A leucine set among charged residues marks this site on a flavin reductase family protein from Caldiarchaeum subterraneum, the target of a 64-residue minibinder. Nothing here has been measured: the structures and all effects on binding are a model's predictions.

Target sequence: MLRSSRLVRQVFRKVPSNRVHRLFYPQVPAVVSASHDDEVGALLATSIIPVSLEPSMVGVALGKQHRTRRLVEASGCFSVCWLSYEKLERFQLLAEHSEARDKLRQVGLSYRWGEYVRAPVLEDAVAWVECRLEWSREVGDHFFYAARVETAYAVEDFDEYWRFRQYKPILYIGSAKQELPRFLKLSVE

Starting binder: MTKEERAAELKREMARLMAELAERGAQGKVGSAADDEENDRLISEYFRAKRELNEIEGTYEEIL

Backbone model:
């Protein structure tokens, strides 16, 4: 006779398929920026992932409706920038739709051009990666982009790993309908 | 004022604030302490309006 009555069993709730992405929260968003023909686009992405160690490659999913996706396609490149939560207000505005020719300046973020790719690199970034698009594939209502890393930089708070003394991560947790804000601030004592 | 009329008013204010921020960006008003302070004020007003609009319409957006 099995003694399964002595085991504590978890009660599980079915997650609707349109809510599965919320199981991935909290996520650290980054700014994906691109430029083509004097347009500068940027968005927040929580789908940035490392996908290869050699060669170094990253992946990102960009929605079909986003102008920044079009700029990535047209230019063949983009940057990925991480910001500390002192910039949270501008960070939040990046998640908003915009028709401005230069969305980065609209949200009050200064930038310079990348060293290896013609993509904006935020002056306030604590780290950035310059990416050259290698391939893309349609995936439902998004496109997935795989890109080669041409260069990467980080502030001295990164020494083989983040120390989190200068880089103060923002954690995305979803809709403001929750009792928590959409973004939490990670604090390390 | 009806909720629908208030929602329309908030949408117009949000659009005005985004246009003002775009104009300031086009004028190069980015990066100085004075520019950052004014941009922060406008951004705060935008999200104040958006929070009220979301409560009226029950709309909440997510990023990927």
């Amino acid at each position: 006779m099995l003694r399964s009555s002595r085991l504590v069993r978890q009660v599980f709730r079915k997650v609707p398929s349109n809510r599965v992405h919320r199981l991935f929260y909290p996520q650290v968003p980054a700014v994906v920026s691109a430029s083509h023909d004097d347009e500068v686009g940027a968005l927040l992405a929580t789908s940035i992932i490392p996908v290869s160690l050699e060669p170094s490659m990253v992946g990102v999913a960009l929605g079909k409706q986003h102008r920044t996706r079009r700029l990535v396609e047209a230019s063949g490149c983009f940057s990925v920038c991480w910001l500390s939560y002192e910039k949270l207000e501008r960070f939040q505005l990046l998640a908003e739709h915009s028709e401005a020719r230069d969305k980065l300046r609209q949200v009050g973020l200064s930038y310079r051009w990348g060293e290896y790719v013609r993509a904006p690199v935020l002056e306030d970034a604590v780290a950035w990666v310059e990416c050259r698009l290698e391939w893309s594939r349609e995936v439902g209502d998004h496109f997935f982009y795989a890109a080669r890393v041409e260069t990467a930089y980080a502030v001295e708070d990164f020494d083989e790993y983040w120390r989190f003394r200068q880089y103060k991560p923002i954690l995305y947790i979803g809709s403001a309908k929750q009792e928590l804000p959409r973004f939490l601030k990670l604090s390390v004592e | 004022m009806t909720k629908e009329e208030r929602a329309a008013e908030l949408k117009r204010e949000m659009a005005r604030l985004m246009a003002e921020l775009a104009e300031r960006g086009a004028q190069g008003k980015v990066g100085s302490a004075a520019d950052d302070e004014e941009n922060d004020r406008l951004i705060s007003e935008y999200f104040r309006a958006k929070r009220e609009l979301n409560e009226i319409e029950g709309t909440y957006e997510e990023i990927l």

That leucine is Leu93, and its neighbours on the target include Glu89, Arg90 and Glu96. The binder's second helix lies across this patch, its first helix meets target Gln106, and its tail reaches target His21, Arg22 and Tyr172. Each round makes replacements in the best design so far, called the reference.

## Round 1

What happens with M18N in the first helix and I63D in the tail?

The predicted effect is negative. Asn18 still hydrogen-bonds to target Gln106 but gives up methionine's packing on Leu93. Asp63 leaves the target's Leu44, Thr46 and Tyr172 for polar bonds with His21 and Arg22. Lost hydrophobic contact is a likely cost, though neither replacement can be singled out.

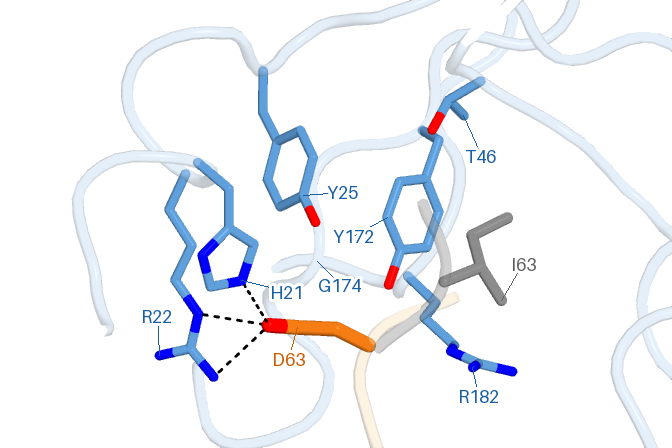
I63D near target His21, Arg22 and Tyr172, with the old side chain gray, the new one orange and target residues blue. Each close-up shows one of several predicted models, with close polar atoms joined by dashes; the description keeps to bonds found in a majority of the models.

## Round 2

How does L64F fare at the tip of the tail?

It is predicted to be advantageous and enters the reference. Leu64 touches target His142 and makes a backbone hydrogen bond with Thr46. Phe64 loses that bond but packs against both His21 and His142, while binder Ile63 gains target Ala95. A broad aromatic ring probably suits these histidines better.

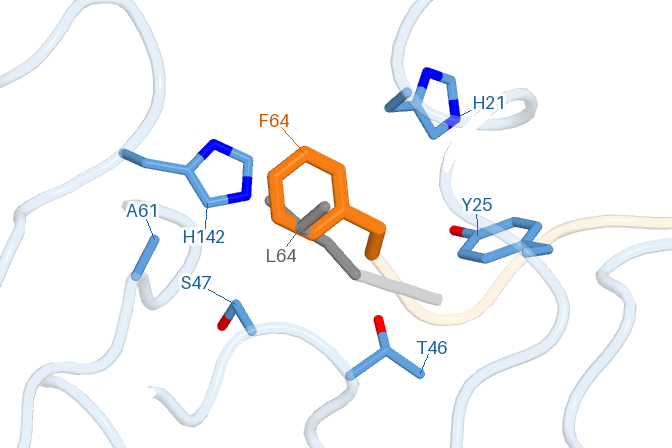
L64F beside target His21, Thr46 and His142.

## Round 3

What does M18W do in the first helix?

Its predicted effect is negative. Trp18 keeps methionine's contacts with target Leu93, Ser98 and Gln106, adds Glu96 and Val107, and hydrogen-bonds to the His97 backbone. However, binder Phe47 loses target Glu96, and binder Asp36 loses its salt bridge to target Arg90. The large ring may be unsettling its surroundings.

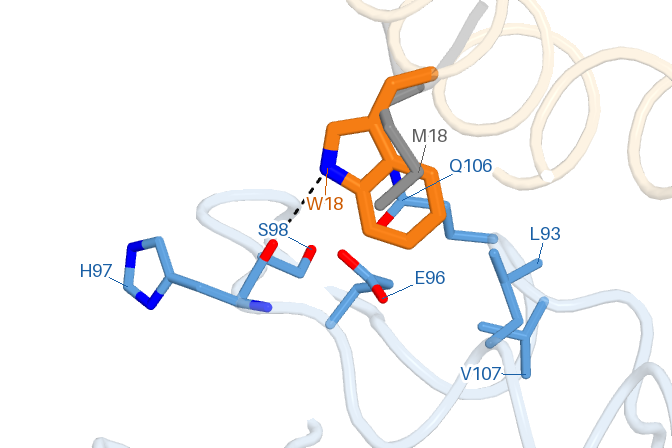
M18W among target Leu93, Glu96, His97 and Gln106.

## Round 4

What follows from I43M in the second helix?

The replacement is predicted to be damaging. Ile43 rests on target Glu89 and Leu93, whereas methionine keeps only Leu93. A flexible, unbranched chain seems to fit this spot less snugly.

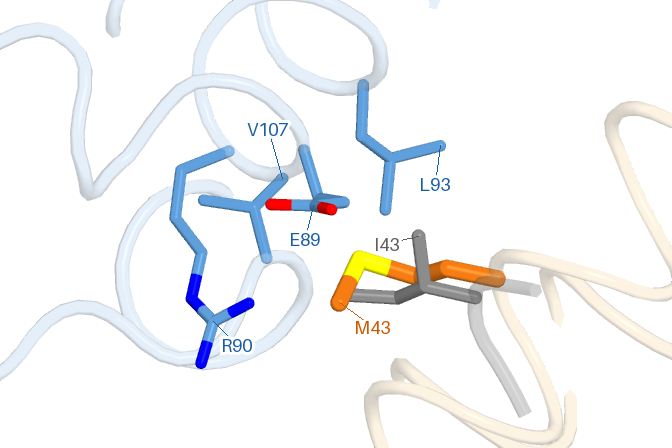
I43M facing target Glu89, Arg90 and Leu93.

## Round 5

And I43Y at the same position?

The predicted effect is strongly negative. Where isoleucine sits against target Glu89 and Leu93, the tyrosine variant cannot be placed reliably, so there are no new contacts to read. Its ring may simply be too bulky.

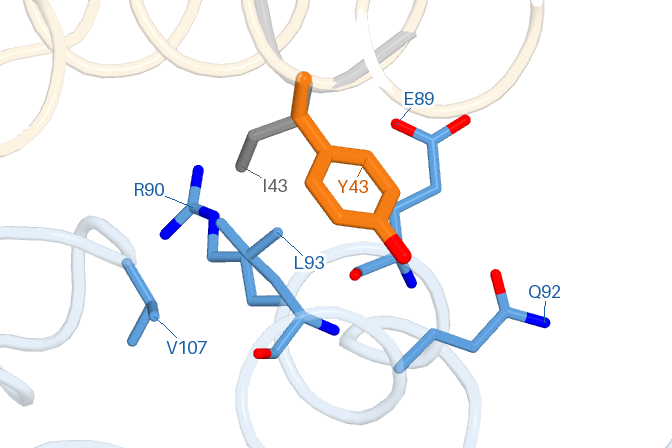
I43Y laid onto the reference pose, near target Glu89, Arg90 and Leu93.

## Round 6

What if M18W comes with F47V in the second helix?

The pair is predicted to be advantageous, and both are carried forward. Trp18 makes the same broad contacts as in round 3. Phe47 had covered target Gln92, Leu93 and Glu96; the smaller Val47 touches Glu89 instead, and binder Ser44 gains a hydrogen bond to that glutamate.

Only F47V separates this design from that of round 3, so valine helps when tryptophan is present. Plausibly, two large rings compete for the same target surface, and shrinking one makes room for the other.

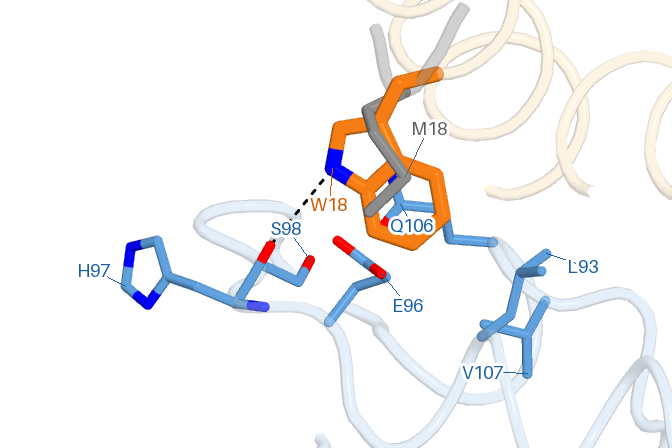
M18W with target Leu93, Glu96, His97, Ser98 and Val107.

## Round 7

How about V30I, in the loop between the helices?

It is predicted to be tolerated, with about the same result, and the reference keeps valine. Both side chains lie against the target's Gly108, Leu109 and Ser110, but isoleucine drops Arg105. Its extra carbon finds no new partner.

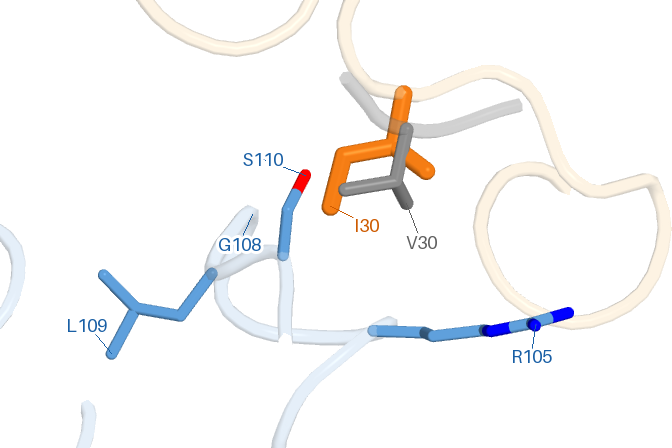
V30I against target Arg105, Gly108, Leu109 and Ser110.

## Round 8

What comes of W18R with G25A, both in the first helix?

They are predicted to be severely damaging, and no dependable complex emerges. Gly25 only grazes target Arg105 and Gln106, while Trp18 is extensively packed. Trading that ring for a charged chain beside target Leu93 is the likelier cause, though alanine may contribute.

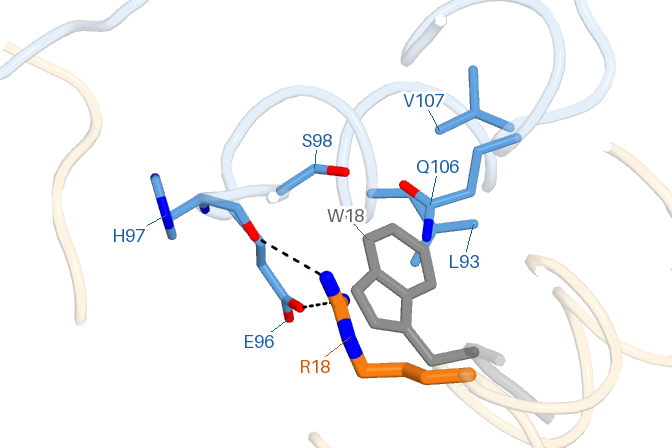
W18R with target Leu93, Glu96 and Gln106.

## Round 9

Where does A22L in the first helix lead?

The predicted effect is negative. Leucine keeps alanine's contact with target Gln106 and adds Ala100. Meanwhile, binder Trp18 loses target Val107 and its bond to the His97 backbone, and binder Tyr46 loses its hydrogen bond to target Glu96. The added bulk may nudge the helices out of position.

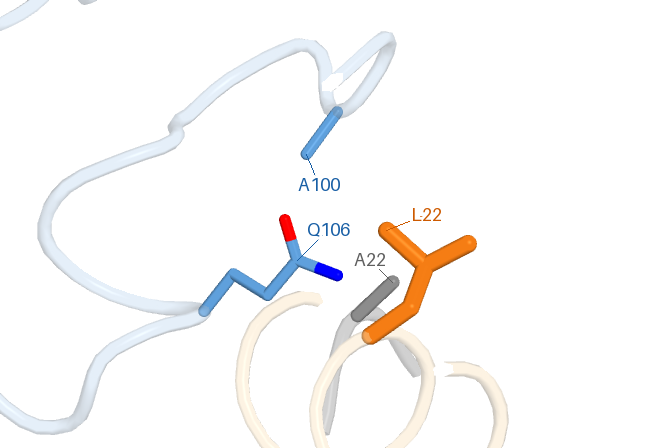
A22L beside target Ala100 and Gln106.

## Round 10

What does I43V bring to the second helix?

The predicted effect is neutral, so Ile43 stays. Valine lets go of target Arg90 but holds Glu89 and Leu93. Like isoleucine, it branches at the beta carbon, next to the backbone, which suggests that this shape matters more than the extra carbon.

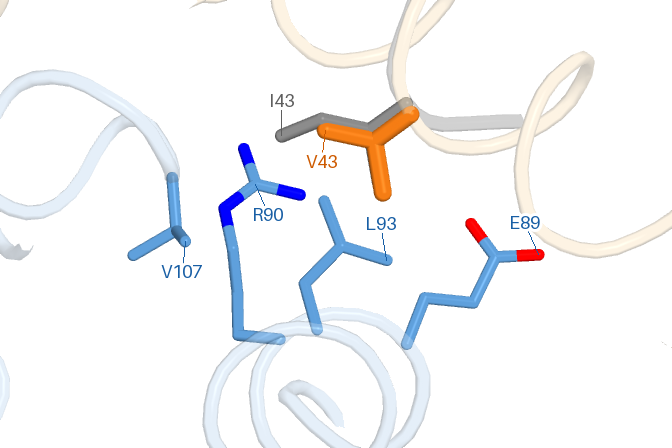
I43V facing target Glu89, Arg90 and Leu93.

## Round 11

How do Y46L in the second helix and E62R and F64V in the tail fare together?

The combination is predicted to be very damaging. Leu46 retains target Leu93 but loses tyrosine's packing and hydrogen bond with Glu96. Arg62 forfeits glutamate's hydrogen bonds to target His21 and Tyr25 and its salt bridge to Arg22, perhaps through charge repulsion. Val64 has no lasting contact where phenylalanine met the histidines. Any of these losses could matter.

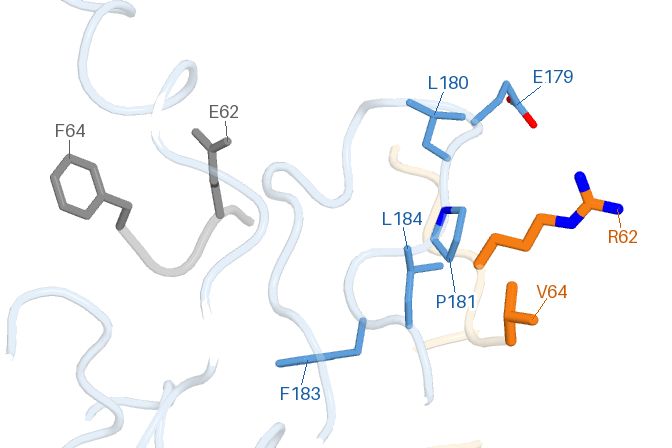
E62R and F64V near target Glu179, Leu180 and Phe183, with the old binder laid onto the new pose.

## Round 12

What about W18R in the first helix with E62P in the tail?

The predicted effect is sharply negative, and the binder's placement is uncertain. The pair removes both the ring on target Leu93 and the acid paired with target Arg22. Both Arg18 designs fare badly, which casts suspicion on arginine, but it is never tested alone.

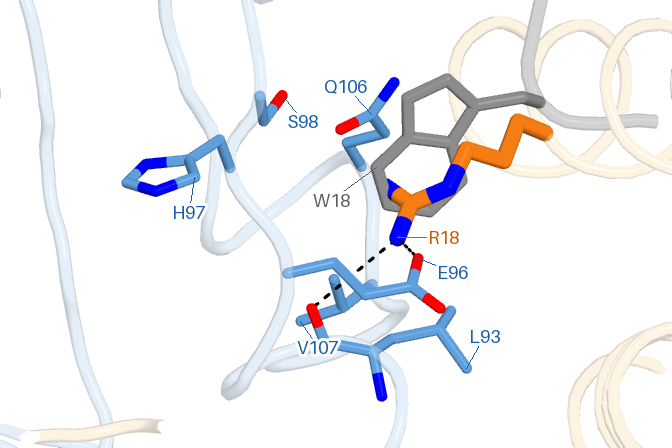
W18R with target Leu93, His97 and Val107.

## Round 13

What results from A22V and K50H, one in each helix, plus E62R in the tail?

Together they are predicted to be highly damaging. His50 hydrogen-bonds to target Glu96 where lysine formed a salt bridge, and Arg62 keeps none of glutamate's partners. Val22 adds target Ala100, while binder Trp18 loses target Leu93 and its hydrogen bonds to His97 and Gln106. This echoes round 9, although the blame cannot be divided.

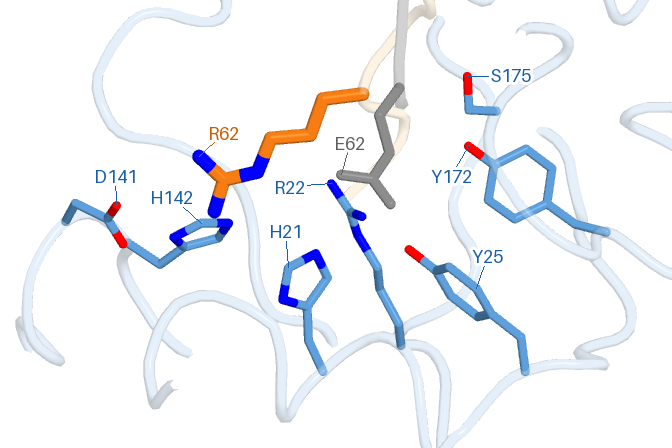
E62R near target His21, Arg22 and Tyr25.

## Round 14

How does the second helix respond to I43L?

The predicted effect is negative. Leucine keeps target Arg90 and Leu93 but exchanges Glu89 for Val107, and binder Val47 also slips from target Glu89 to Leu93. Leucine and isoleucine are the same size, so the branch point is again the likely difference.

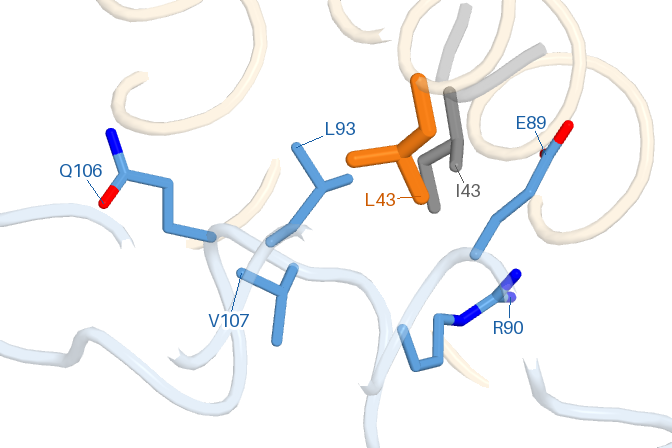
I43L among target Glu89, Arg90, Leu93 and Val107.

## Round 15

What do Y60K, E62V and I63V do to the tail?

This set is predicted to be damaging. Tyr60 lies along target Ser175, Ala176 and Lys177, whereas lysine merely brushes Glu179. Neither valine holds a steady contact, so the salt bridge to target Arg22 and the packing on Leu44, Thr46 and Tyr172 disappear. Binder Phe64 also loses target His21, suggesting that the tail loosens as a whole.

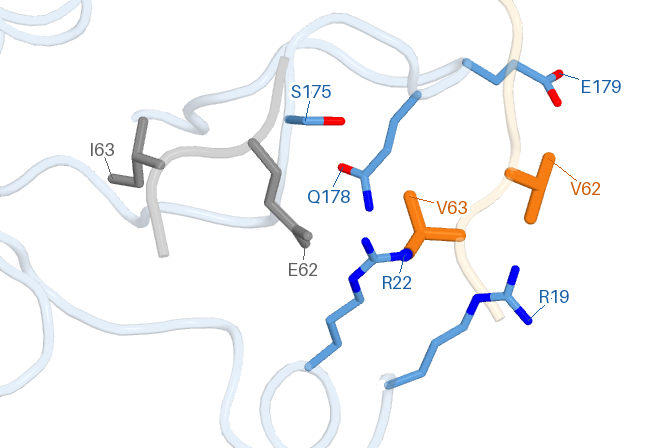
I63V and E62V near target Arg19, Arg22 and Ser175, with the old binder laid onto the new pose.

## Round 16

What happens when A22V and I43Y in the helices join E62Q in the tail?

A strongly negative effect is predicted, with no trustworthy arrangement of contacts to explain it. I43Y had a similar outcome alone and may be enough here. Valine also adds bulk near target Gln106, and glutamine lacks the charge that paired with target Arg22.

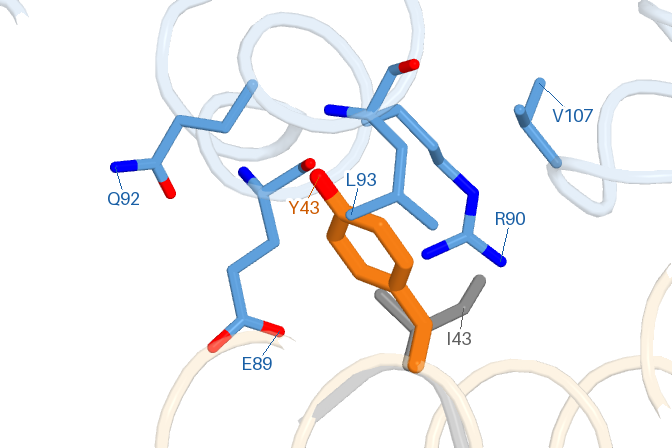
I43Y laid onto the reference pose, beside target Glu89, Gln92 and Leu93.

## Round 17

How do E37V, D40N and S44P play out in the second helix?

Their predicted effect is positive, and all three enter the reference. Asn40 hydrogen-bonds to target Arg90 in place of aspartate's salt bridge, while binder Asp36 regains its own bridge to that arginine. Pro44 packs against target Glu89, where serine made a hydrogen bond. Position 37 has no steady target contact before or after. Proline usually strains a helix, so the gain is surprising, and no single replacement can claim it.

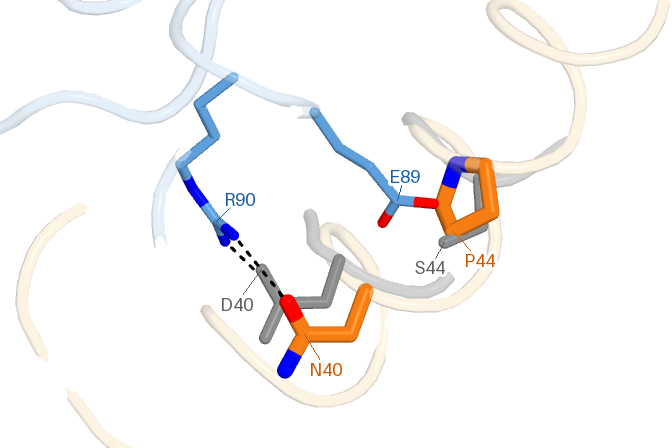
D40N and S44P opposite target Glu89 and Arg90.

## Round 18

What is the effect of N39Y, also in the second helix?

It is predicted to be damaging. Asn39 hardly reaches the target, whereas tyrosine packs on its Arg90, Val107 and Gly108 and hydrogen-bonds to the Arg105 backbone. Binder Pro44 loses target Glu89, but the contacts do not clearly explain the setback.

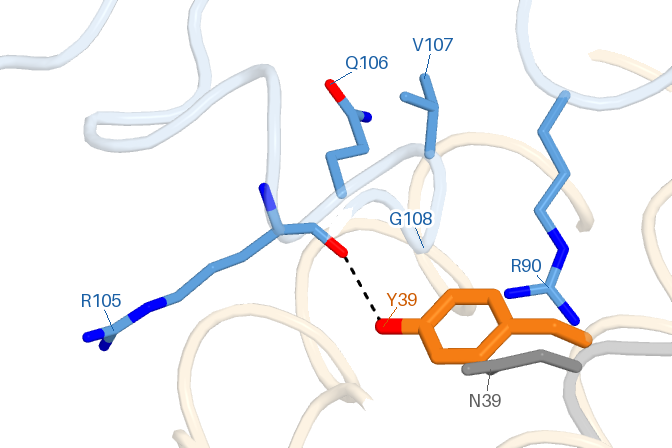
N39Y near target Arg90, Arg105, Val107 and Gly108.

## What the target wants

The best design comes from round 17 and carries M18W, E37V, D40N, S44P, F47V and L64F. It is predicted to be far better than the start, and its interface is modelled with confidence.

Final binder: MTKEERAAELKREMARLWAELAERGAQGKVGSAADDVENNRLIPEYVRAKRELNEIEGTYEEIF

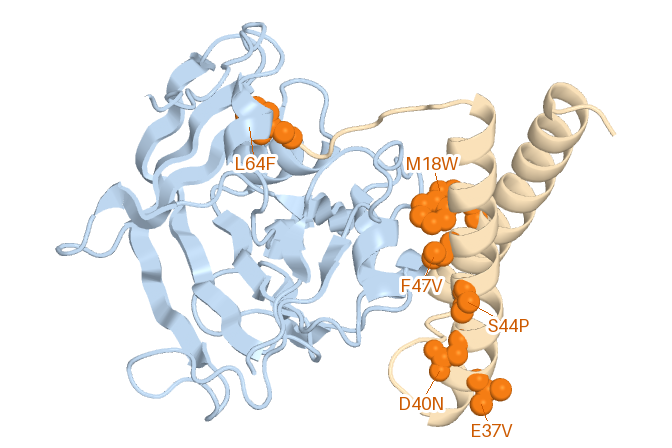
The final complex, with the target pale blue, the binder pale orange and side chains that differ from the start as orange spheres.

The predictions favor a closely fitted hydrophobic cover for target Leu93: binder Trp18, provided position 47 is small like valine, and beta-branched isoleucine or valine at 43. Around it, the best design offers polar partners, with Tyr46 and Lys50 for target Glu96, and Asp36 and Asn40 for target Arg90. Binder Pro44 meets target Glu89, Leu21 and a small Ala22 rest on target Gln106, and valine or isoleucine serves at 30.

In the tail, they favor an aromatic Phe64 against target His21 and His142. Combined replacements also point to keeping an acidic Glu62 for target Arg22 and a hydrophobic Ile63 for target Leu44 and Tyr172.

They disfavor methionine, leucine or tyrosine at binder position 43, extra bulk at 22, tyrosine at 39, and large rings at both 18 and 47. Designs with asparagine or arginine at 18 also fall behind. A side chain that touches more of the target often seems to cost its neighbours their fit.